Researcher: The target is a cupin type-1 domain-containing protein from an Alphaproteobacteria bacterium.

Target sequence: MKHALPLLAVLAFPLAAAAQPAAPEKLFQSGADIPRLIAQAKANQKSPTVNSVVPIVTVMPYRVLLEYRTGLTPPTLHHGEAELVHVLKGAANLATGGHLTGIQPPRPGNPTDVGTGIEGATKRHIVEGDYVMVPPSTAHQFQDVEGEFVIMSVHMPVPGK

Starting minibinder: DDLSEDDKKLINFLAFALQEFAQGNPEMPPEDAVEKFMEDLNDKKRKLLEKFLKEDPDFIDQL

This is the structural model for those sequences.
Amino acid sequence: MKHALPLLAVLAFPLAAAAQPAAPEKLFQSGADIPRLIAQAKANQKSPTVNSVVPIVTVMPYRVLLEYRTGLTPPTLHHGEAELVHVLKGAANLATGGHLTGIQPPRPGNPTDVGTGIEGATKRHIVEGDYVMVPPSTAHQFQDVEGEFVIMSVHMPVPGK
Amino acid sequence: DDLSEDDKKLINFLAFALQEFAQGNPEMPPEDAVEKFMEDLNDKKRKLLEKFLKEDPDFIDQL
């Protein structure tokens, strides 16, 4: 009866507070559920000039996103990445090529240039059901968004980049 | 809602650019992406983006 109960119970395992994990893996999304994801993205939209996004499926480094758009967002160029786009709802004109204007100065580890304008691009009208790719390191902007414009997008790094 | 129209436009541009930065670094946890993106902002831009994120804490789920 002289045994102090072992103080082992006071040794909580120190759980290292690891850096927050990247997005969890998700292999499947029912297509029947896409209208619910659109409603979620719509409810979460902060501004017509900021995308509202919801993940569809994820296998790092690949994130397949639903993007809900109702206005003009800045043009971009993704260094060393192609982008696949599938139009889920609505329509827009995709400007592709040319060059960005009003680019923010480059930052280390920032793979994307964001501009205030785009010049010399070719426009293509894209509508529900269409598939389009933006080649790697190519300026682009979704213009003339018609009502609710909803896309699936995925960035595809060029191998060895 | 005391922000000028120019400051509102700048906030939305910064939020969009943060979103693009995070999407270009998909293996980086979202809170790390925010911290890294903020490091290169001047004081005005940092304060404006911090205000946006504080007023909309769920925006980090859209990165």

Modeller: All structures and binding outcomes here are computed predictions, not measurements from an assay.

Researcher: Is the binder variant Phe13Trp/Phe16Val predicted to improve on the starting design?

Modeller: No, it is a step backward. Both positions are in the first helix. Trp13 keeps the old ring's contacts with target Pro74, Gln104 and Val114. Phe16, however, spans target Asn51, Thr73, Pro74, Thr76 and Val114, while valine reaches only Val50 and Pro74. The smaller side chain probably leaves that patch underfilled.

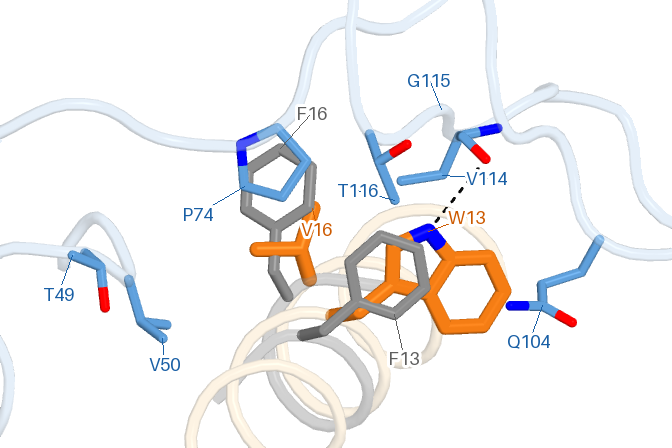
Phe13Trp/Phe16Val near target Val50, Pro74 and Val114, with old side chains gray, new ones orange and target residues blue. In every panel, a dashed line is a polar contact in that particular model; a bond that most other predictions lack is treated as absent in the text.

Researcher: Does Phe21Gln/Glu27Tyr tend to improve or spoil predicted binding?

Modeller: It spoils it badly. In the starting design, Phe21 rests against target Asn110, and loop residue Glu27 against target Met60 and Pro61. The variant cannot be placed reliably, so its contacts offer no explanation.

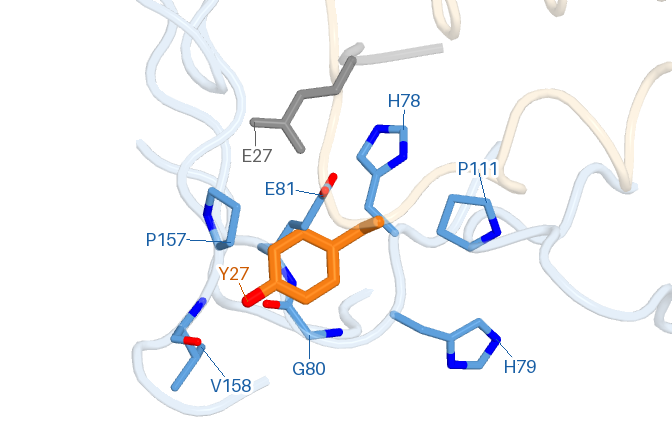
Glu27Tyr overlaid on the earlier pose, near target His78, Glu81 and Pro157.

Researcher: My colleague expects Gln23Ser/Phe52Trp to bind more poorly. Do the predictions agree?

Modeller: No, binding is comparable. Serine in the first helix is too short to keep glutamine's packing on target Leu65, while the third-helix ring moves from target Lys46 to Ser47 and Val50. The starting design stays.

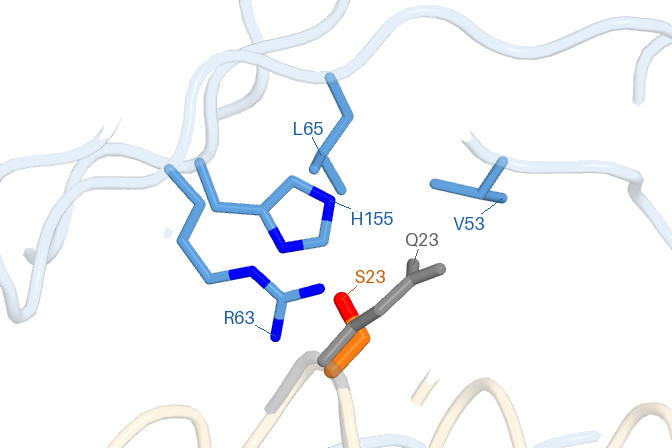
Gln23Ser near target Arg63, Leu65 and His155.

Researcher: Is Gln19Leu/Glu27Met/Pro29Leu/Leu63Asn predicted to be worse at binding?

Modeller: Yes, far worse, with no dependable pose. Leucine cannot make the hydrogen bond from first-helix Gln19 to the target's Asn51 backbone, but with changes in the loop and at the binder's tip too, the cause is unresolved.

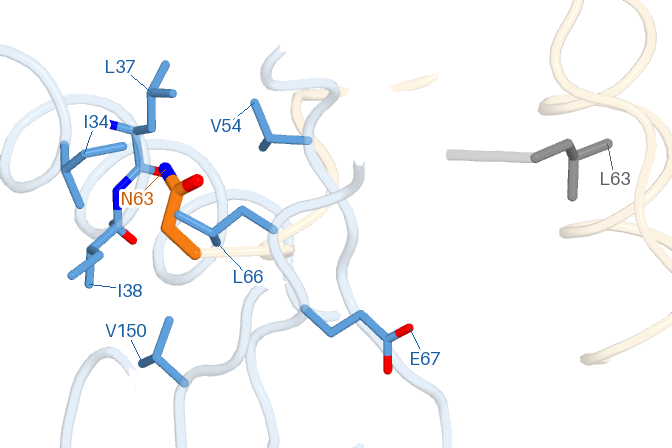
Leu63Asn overlaid on the earlier pose, near target Leu37, Val54 and Leu66.

Researcher: Would Phe13Met/Glu27Met/Asp40Ser be a step backward?

Modeller: Yes, predicted binding worsens. Met13 trades target Gln104 for Thr116, Met27 keeps the glutamate's partners, and Ser40 in the second helix adds a hydrogen bond to target Arg107. Binder Asn12 loses its bond to target Ser47, which may offset that gain.

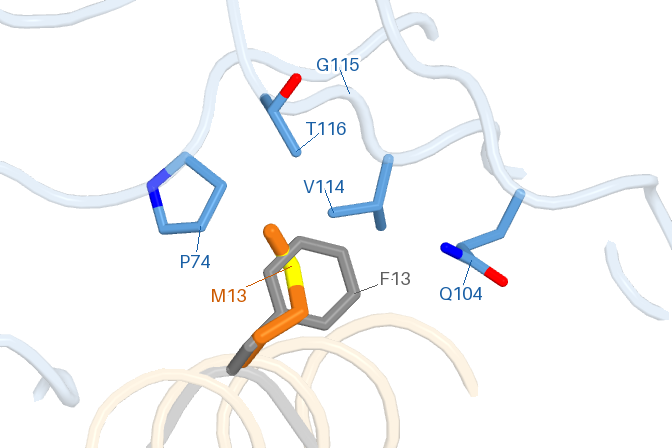
Phe13Met near target Pro74, Val114 and Thr116.

Researcher: Is Ala17Lys/Asp32Ser a predicted improvement?

Modeller: No, it is roughly equal. The longer Lys17, on the first helix, packs against target Val114, which alanine only grazes. Position 32 in the second helix makes no lasting contact either way. Neither substitution is kept.

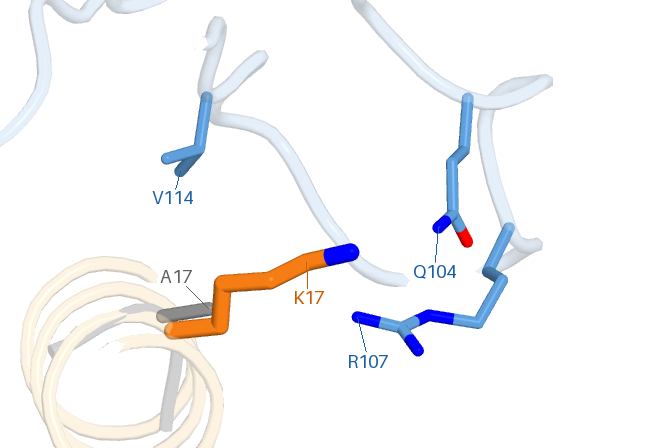
Ala17Lys near target Gln104, Arg107 and Val114.

Researcher: Does Gly24Ser/Phe37Leu/Phe52Tyr help or hurt in the predictions?

Modeller: It tends to hurt. Ser24, ending the first helix, gains a hydrogen bond to target Thr112, and second-helix Leu37 only brushes target Arg107, as phenylalanine does. But Tyr52 loosens from target Lys46, binder Glu20 leaves target Thr112, and binder Gln62 leaves target Ser52. These losses may outweigh the new bond.

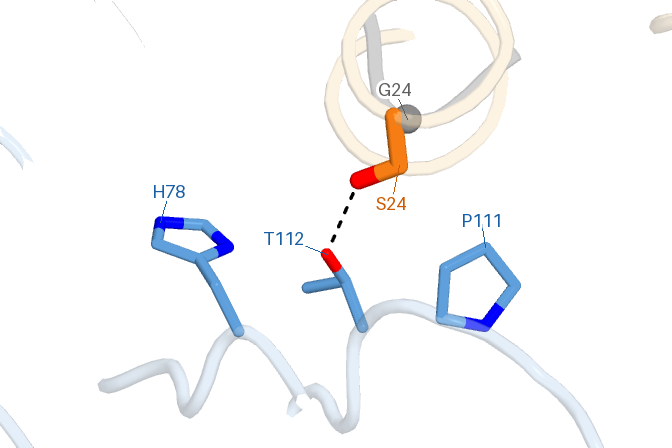
Gly24Ser near target His78, Pro111 and Thr112.

Researcher: Is my colleague right to expect weaker binding from Phe37Trp/Phe52Ile/Gln62His?

Modeller: Yes, that is the prediction. Trp37 gains a backbone hydrogen bond to target Arg107, but Ile52 loses the ring's contact with target Lys46. In the fourth helix, His62 bonds to target Asn44 yet gives up glutamine's hold on Ser52. Any of these could contribute.

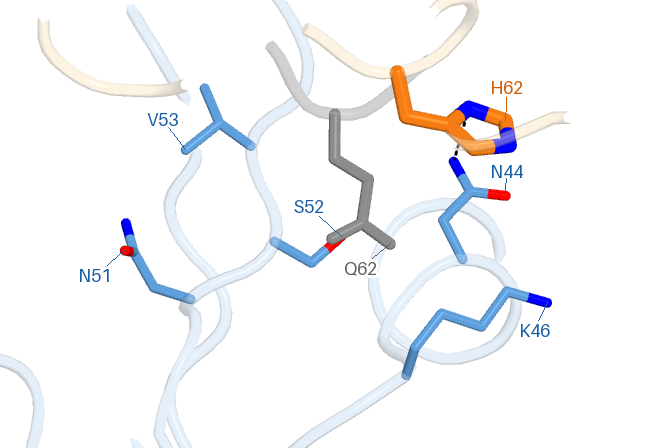
Gln62His near target Asn44, Lys46 and Ser52.

Researcher: Is Glu20His/Gln23Leu/Phe37Tyr a worse binder in the modelling?

Modeller: Yes, much worse. First-helix Glu20 lies across target Thr76, Thr112 and Val114, whereas histidine keeps only Thr112. Leu23 and Tyr37 change little locally, but binder Asn12 and Ala15 come off target Val50, suggesting a poorly seated helix.

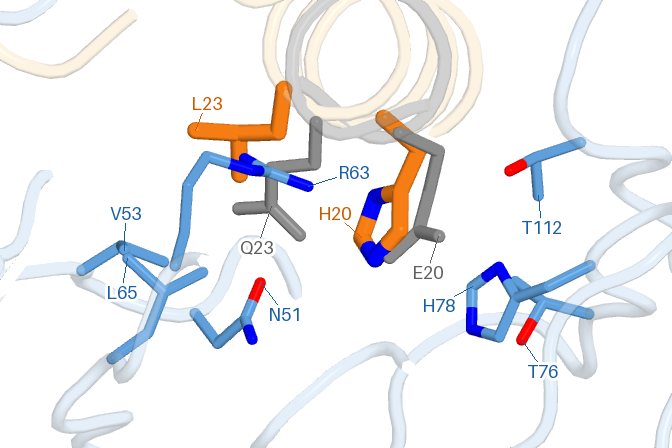
Glu20His/Gln23Leu near target Leu65, Thr76 and Thr112.

Researcher: Would Phe16Tyr/Leu63Glu set the binder back?

Modeller: Yes, modelled binding weakens. Tyr16 keeps most of phenylalanine's contacts, exchanging target Asn51 for Val50. At the binder's tip, Glu63 loses leucine's backbone hydrogen bond to target Arg63. Either the added hydroxyl or the added charge could be responsible.

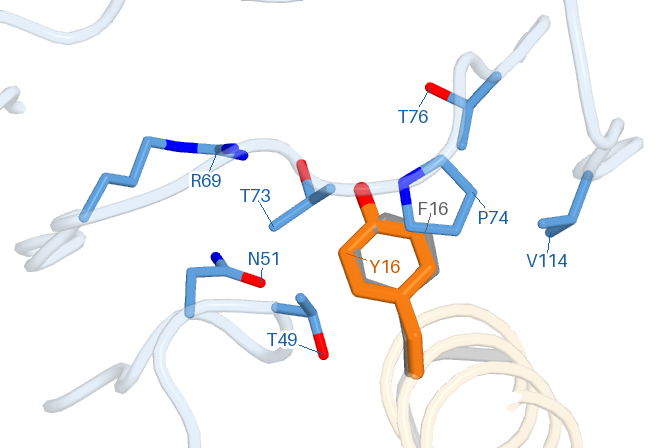
Phe16Tyr near target Thr73, Pro74, Thr76 and Val114.

Researcher: Is Ala17Glu/Gln23Arg/Glu27Met/Lys45Glu predicted to beat the best design so far?

Modeller: Yes, it is an improvement, and all four substitutions carry forward. Glu17 forms a salt bridge with target Arg107. Arg23 keeps glutamine's contact with target Leu65, and extends to pack on His155, pair with Glu67 and hydrogen-bond to Ser153. Met27 still rests on target Met60 and Pro61, and third-helix Glu45 lies just within reach of target Arg107. Matching the target's charges is a plausible reason, though no substitution is tested alone.

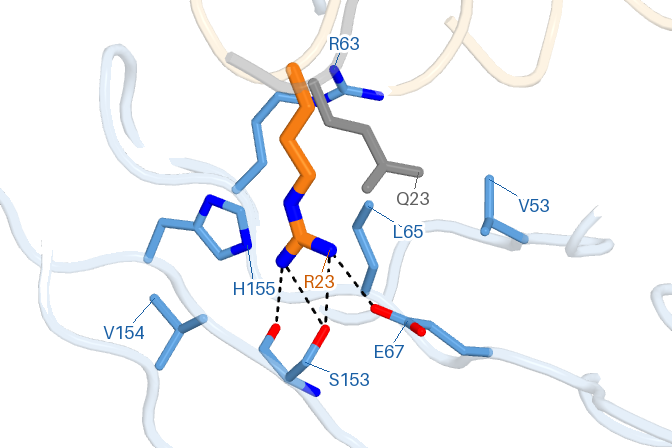
Gln23Arg near target Leu65, Glu67, Ser153 and His155.

Researcher: Does Pro29Asn/Glu45Ile/Pro57Asn improve or spoil the predicted binding?

Modeller: It spoils it severely, leaving no trustworthy pose. The candidate removes an acid near target Arg107 and two loop prolines, of which Pro29 touches target Gln20. Prolines restrict the backbone, so the loops may loosen, but that is conjecture.

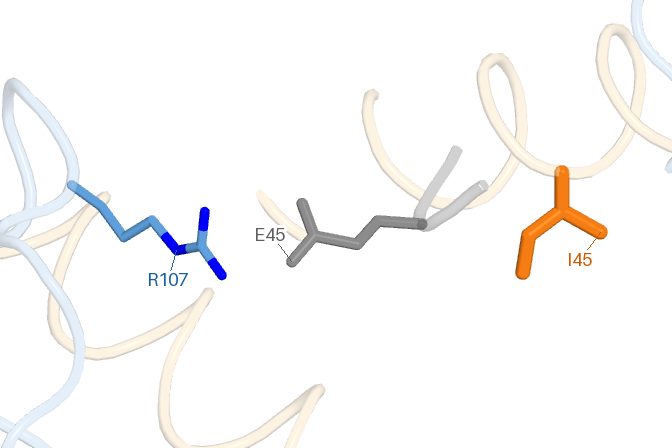
Glu45Ile overlaid on the earlier pose, near target Arg107.

Researcher: My colleague thinks Gly24Ile/Asn25His/Pro29Tyr/Phe37Gln binds more poorly. Is that the prediction?

Modeller: Yes, by a wide margin. Ile24 presses against target Pro111 and His155, loop residue His25 loses asparagine's hydrogen bond to the target's Gly109 backbone, and Gln37 leaves target Arg107. Tyr29 still touches target Gln20. The binder shifts and its Glu20 loses target Thr76 and Thr112, perhaps because there is little room where the glycine sits.

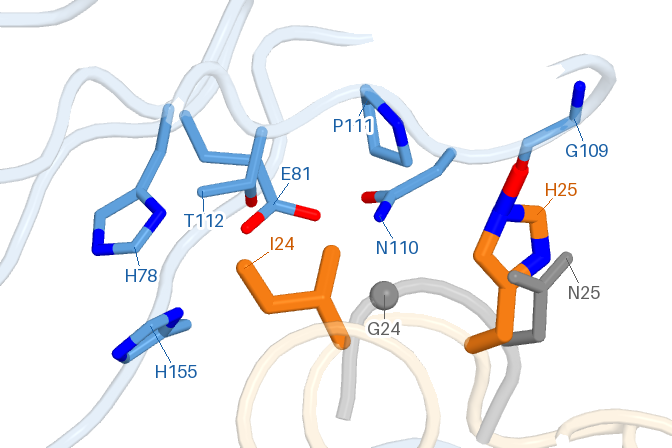
Gly24Ile/Asn25His near target Gly109, Pro111 and His155.

Researcher: Is Phe13Met/Asp40Ser predicted to be worse than the best design so far?

Modeller: No, it is better, and both are kept. Met13 holds target Pro74 and Gln104 while releasing Val114. Position 40 moves from target Pro108 to Arg107, forming a backbone hydrogen bond. Binder Glu17 also gains contact with target Gln104, and binder Asp56 pairs with target Lys46. Earlier, this pair fares worse alongside Met27, so its benefit seems to depend on Glu17, Arg23 or Glu45 being present.

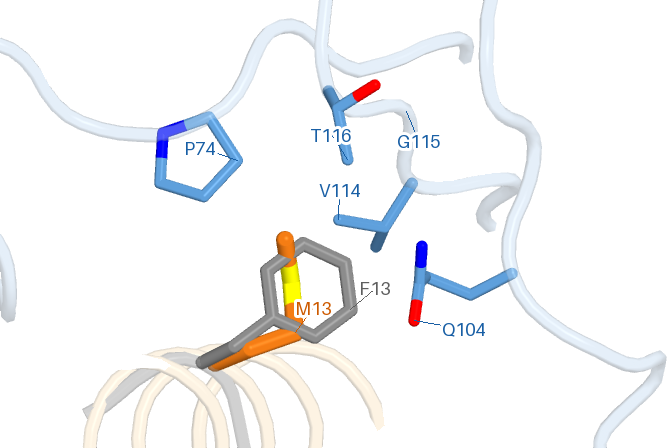
Phe13Met near target Pro74, Gln104 and Val114.

Researcher: Would Asp6Glu/Met38Leu be a step backward?

Modeller: No, the prediction is more like standing still. These conservative changes in the first and second helices make no sustained target contact before or after, and they are not retained.

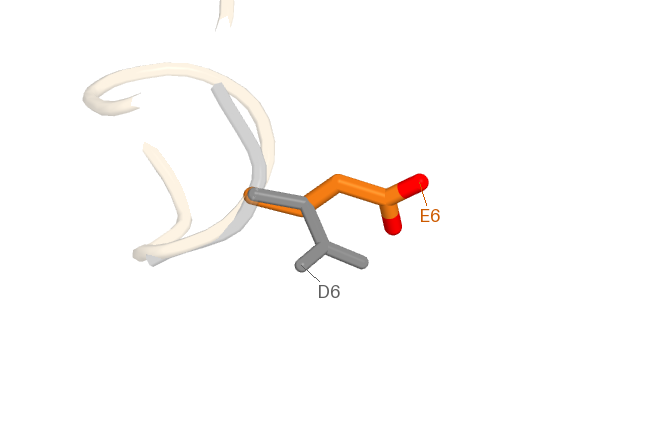
Asp6Glu, with no target residue close enough to be drawn.

Researcher: Is Ile11Gln/Glu39Lys/Asp56Asn a predicted improvement?

Modeller: Yes, and it becomes the best design so far. Positions 11 and 39, in the first and second helices, stay clear of the target. Loop residue Asn56 still packs on target Lys46 but surrenders the salt bridge, which binder Asp58 takes over. Binder Phe52 also settles against that lysine, and Phe16 against target Asn51. The gain may be indirect, and the contacts do not say which substitution produces it.

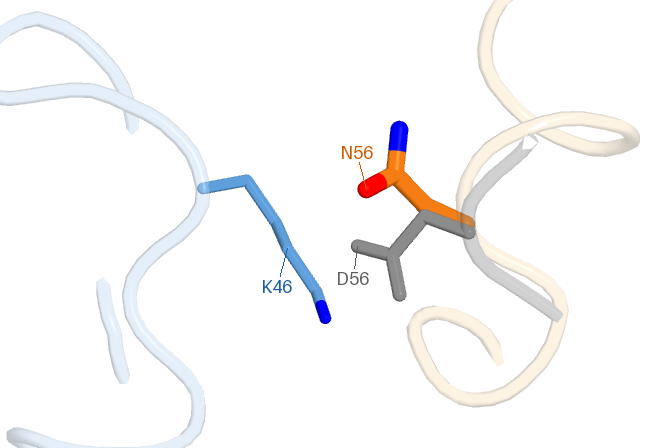
Asp56Asn beside target Lys46.

Researcher: Does Gln19Leu/Glu20Tyr/Phe59Met tend to help or harm modelled binding?

Modeller: It tends to harm it. Tyr20 gains hydrogen bonds to target Asn51 and Arg69 but leaves Thr76. Leu19 cannot bond to the target's Asn51 backbone, and fourth-helix Met59 loses the ring's packing on target Lys46 and Val50. Tyrosine's new contacts apparently do not compensate.

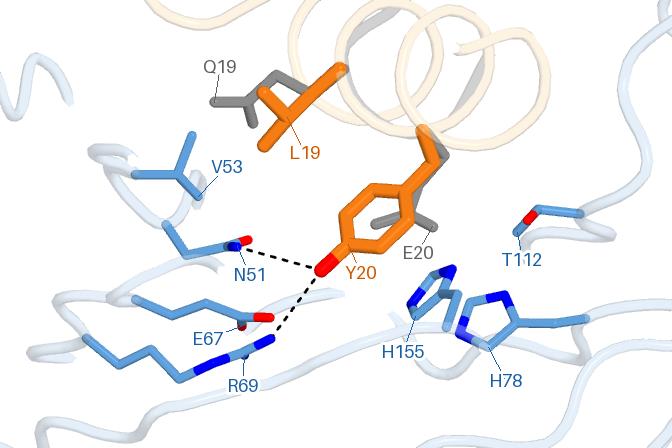
Gln19Leu/Glu20Tyr near target Asn51, Arg69 and His78.

Researcher: My colleague expects poorer binding from Glu17Lys/Glu20Asn. Is that so?

Modeller: Yes, it is predicted to be poorer. Lys17 keeps target Val114 but loses Gln104 and the salt bridge to Arg107, and binder Glu45 loses its bridge to that arginine too. The shorter Asn20 misses target Thr76. Since lysine is tolerated earlier in place of alanine, losing the acid probably matters more than adding a positive charge.

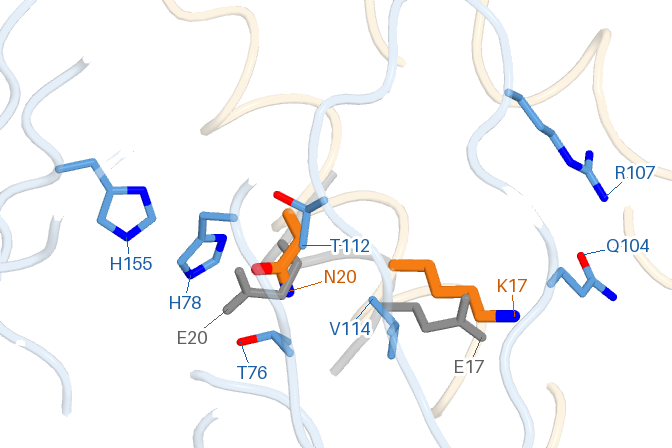
Glu17Lys/Glu20Asn near target Thr76, Arg107 and Val114.

Researcher: Is Phe16Asn/Glu20Asn/Pro26Trp predicted to be worse?

Modeller: Yes, far worse, and the binder shifts position. Small, polar Asn16 abandons the patch that phenylalanine covers, and Asn20 again misses target Thr76. Trp26 in the loop keeps target Pro61 and adds Pro157, but that seems a poor exchange for the central ring.

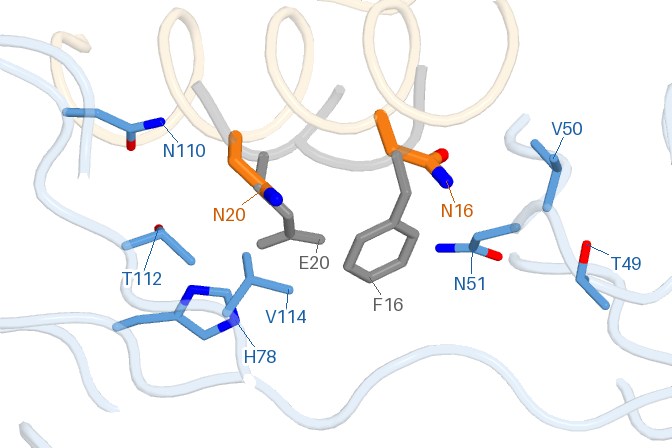
Phe16Asn/Glu20Asn near target Val50, Asn51 and Thr112.

Researcher: Which design is best overall?

Modeller: The one carrying Ile11Gln/Phe13Met/Ala17Glu/Gln23Arg/Glu27Met/Glu39Lys/Asp40Ser/Lys45Glu/Asp56Asn. It is predicted to bind far better than the starting design, with a confidently modelled interface.

Final sequence: DDLSEDDKKLQNMLAFELQEFARGNPMMPPEDAVEKFMKSLNDKERKLLEKFLKENPDFIDQL

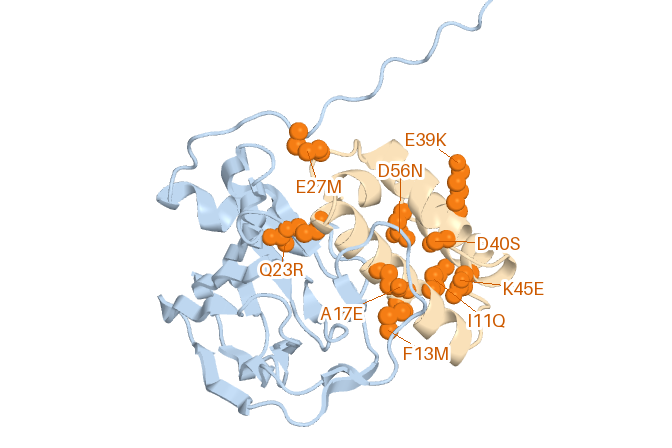
The whole final complex, with the target pale blue, the binder pale orange and side chains that differ from the start as orange spheres.

Researcher: What does this target want from a binder?

Modeller: The predictions favor a first helix that carries most of the interface. It has phenylalanine at 16 over the target patch around Pro74, glutamate at 20 across target Thr76 and Thr112, and hydrogen-bonding amides at 12 and 19, facing target Ser47, Thr49 and Asn51. Methionine suits position 13 in the final context.

They also favor complementary charges: Arg23 against target Glu67, Glu17 and Glu45 around target Arg107, and Asp58 by target Lys46. Binder Phe37 and Ser40 support the arginine, while Phe52 and Phe59 pack against the lysine.

Candidates that replace Phe16, Gln19, Glu20, Gly24 or the loop prolines are all predicted to bind more weakly, so those changes are best avoided. Because the substitutions come in groups, these preferences are inferences, and a new contact seems to help only when the rest of the binder stays seated.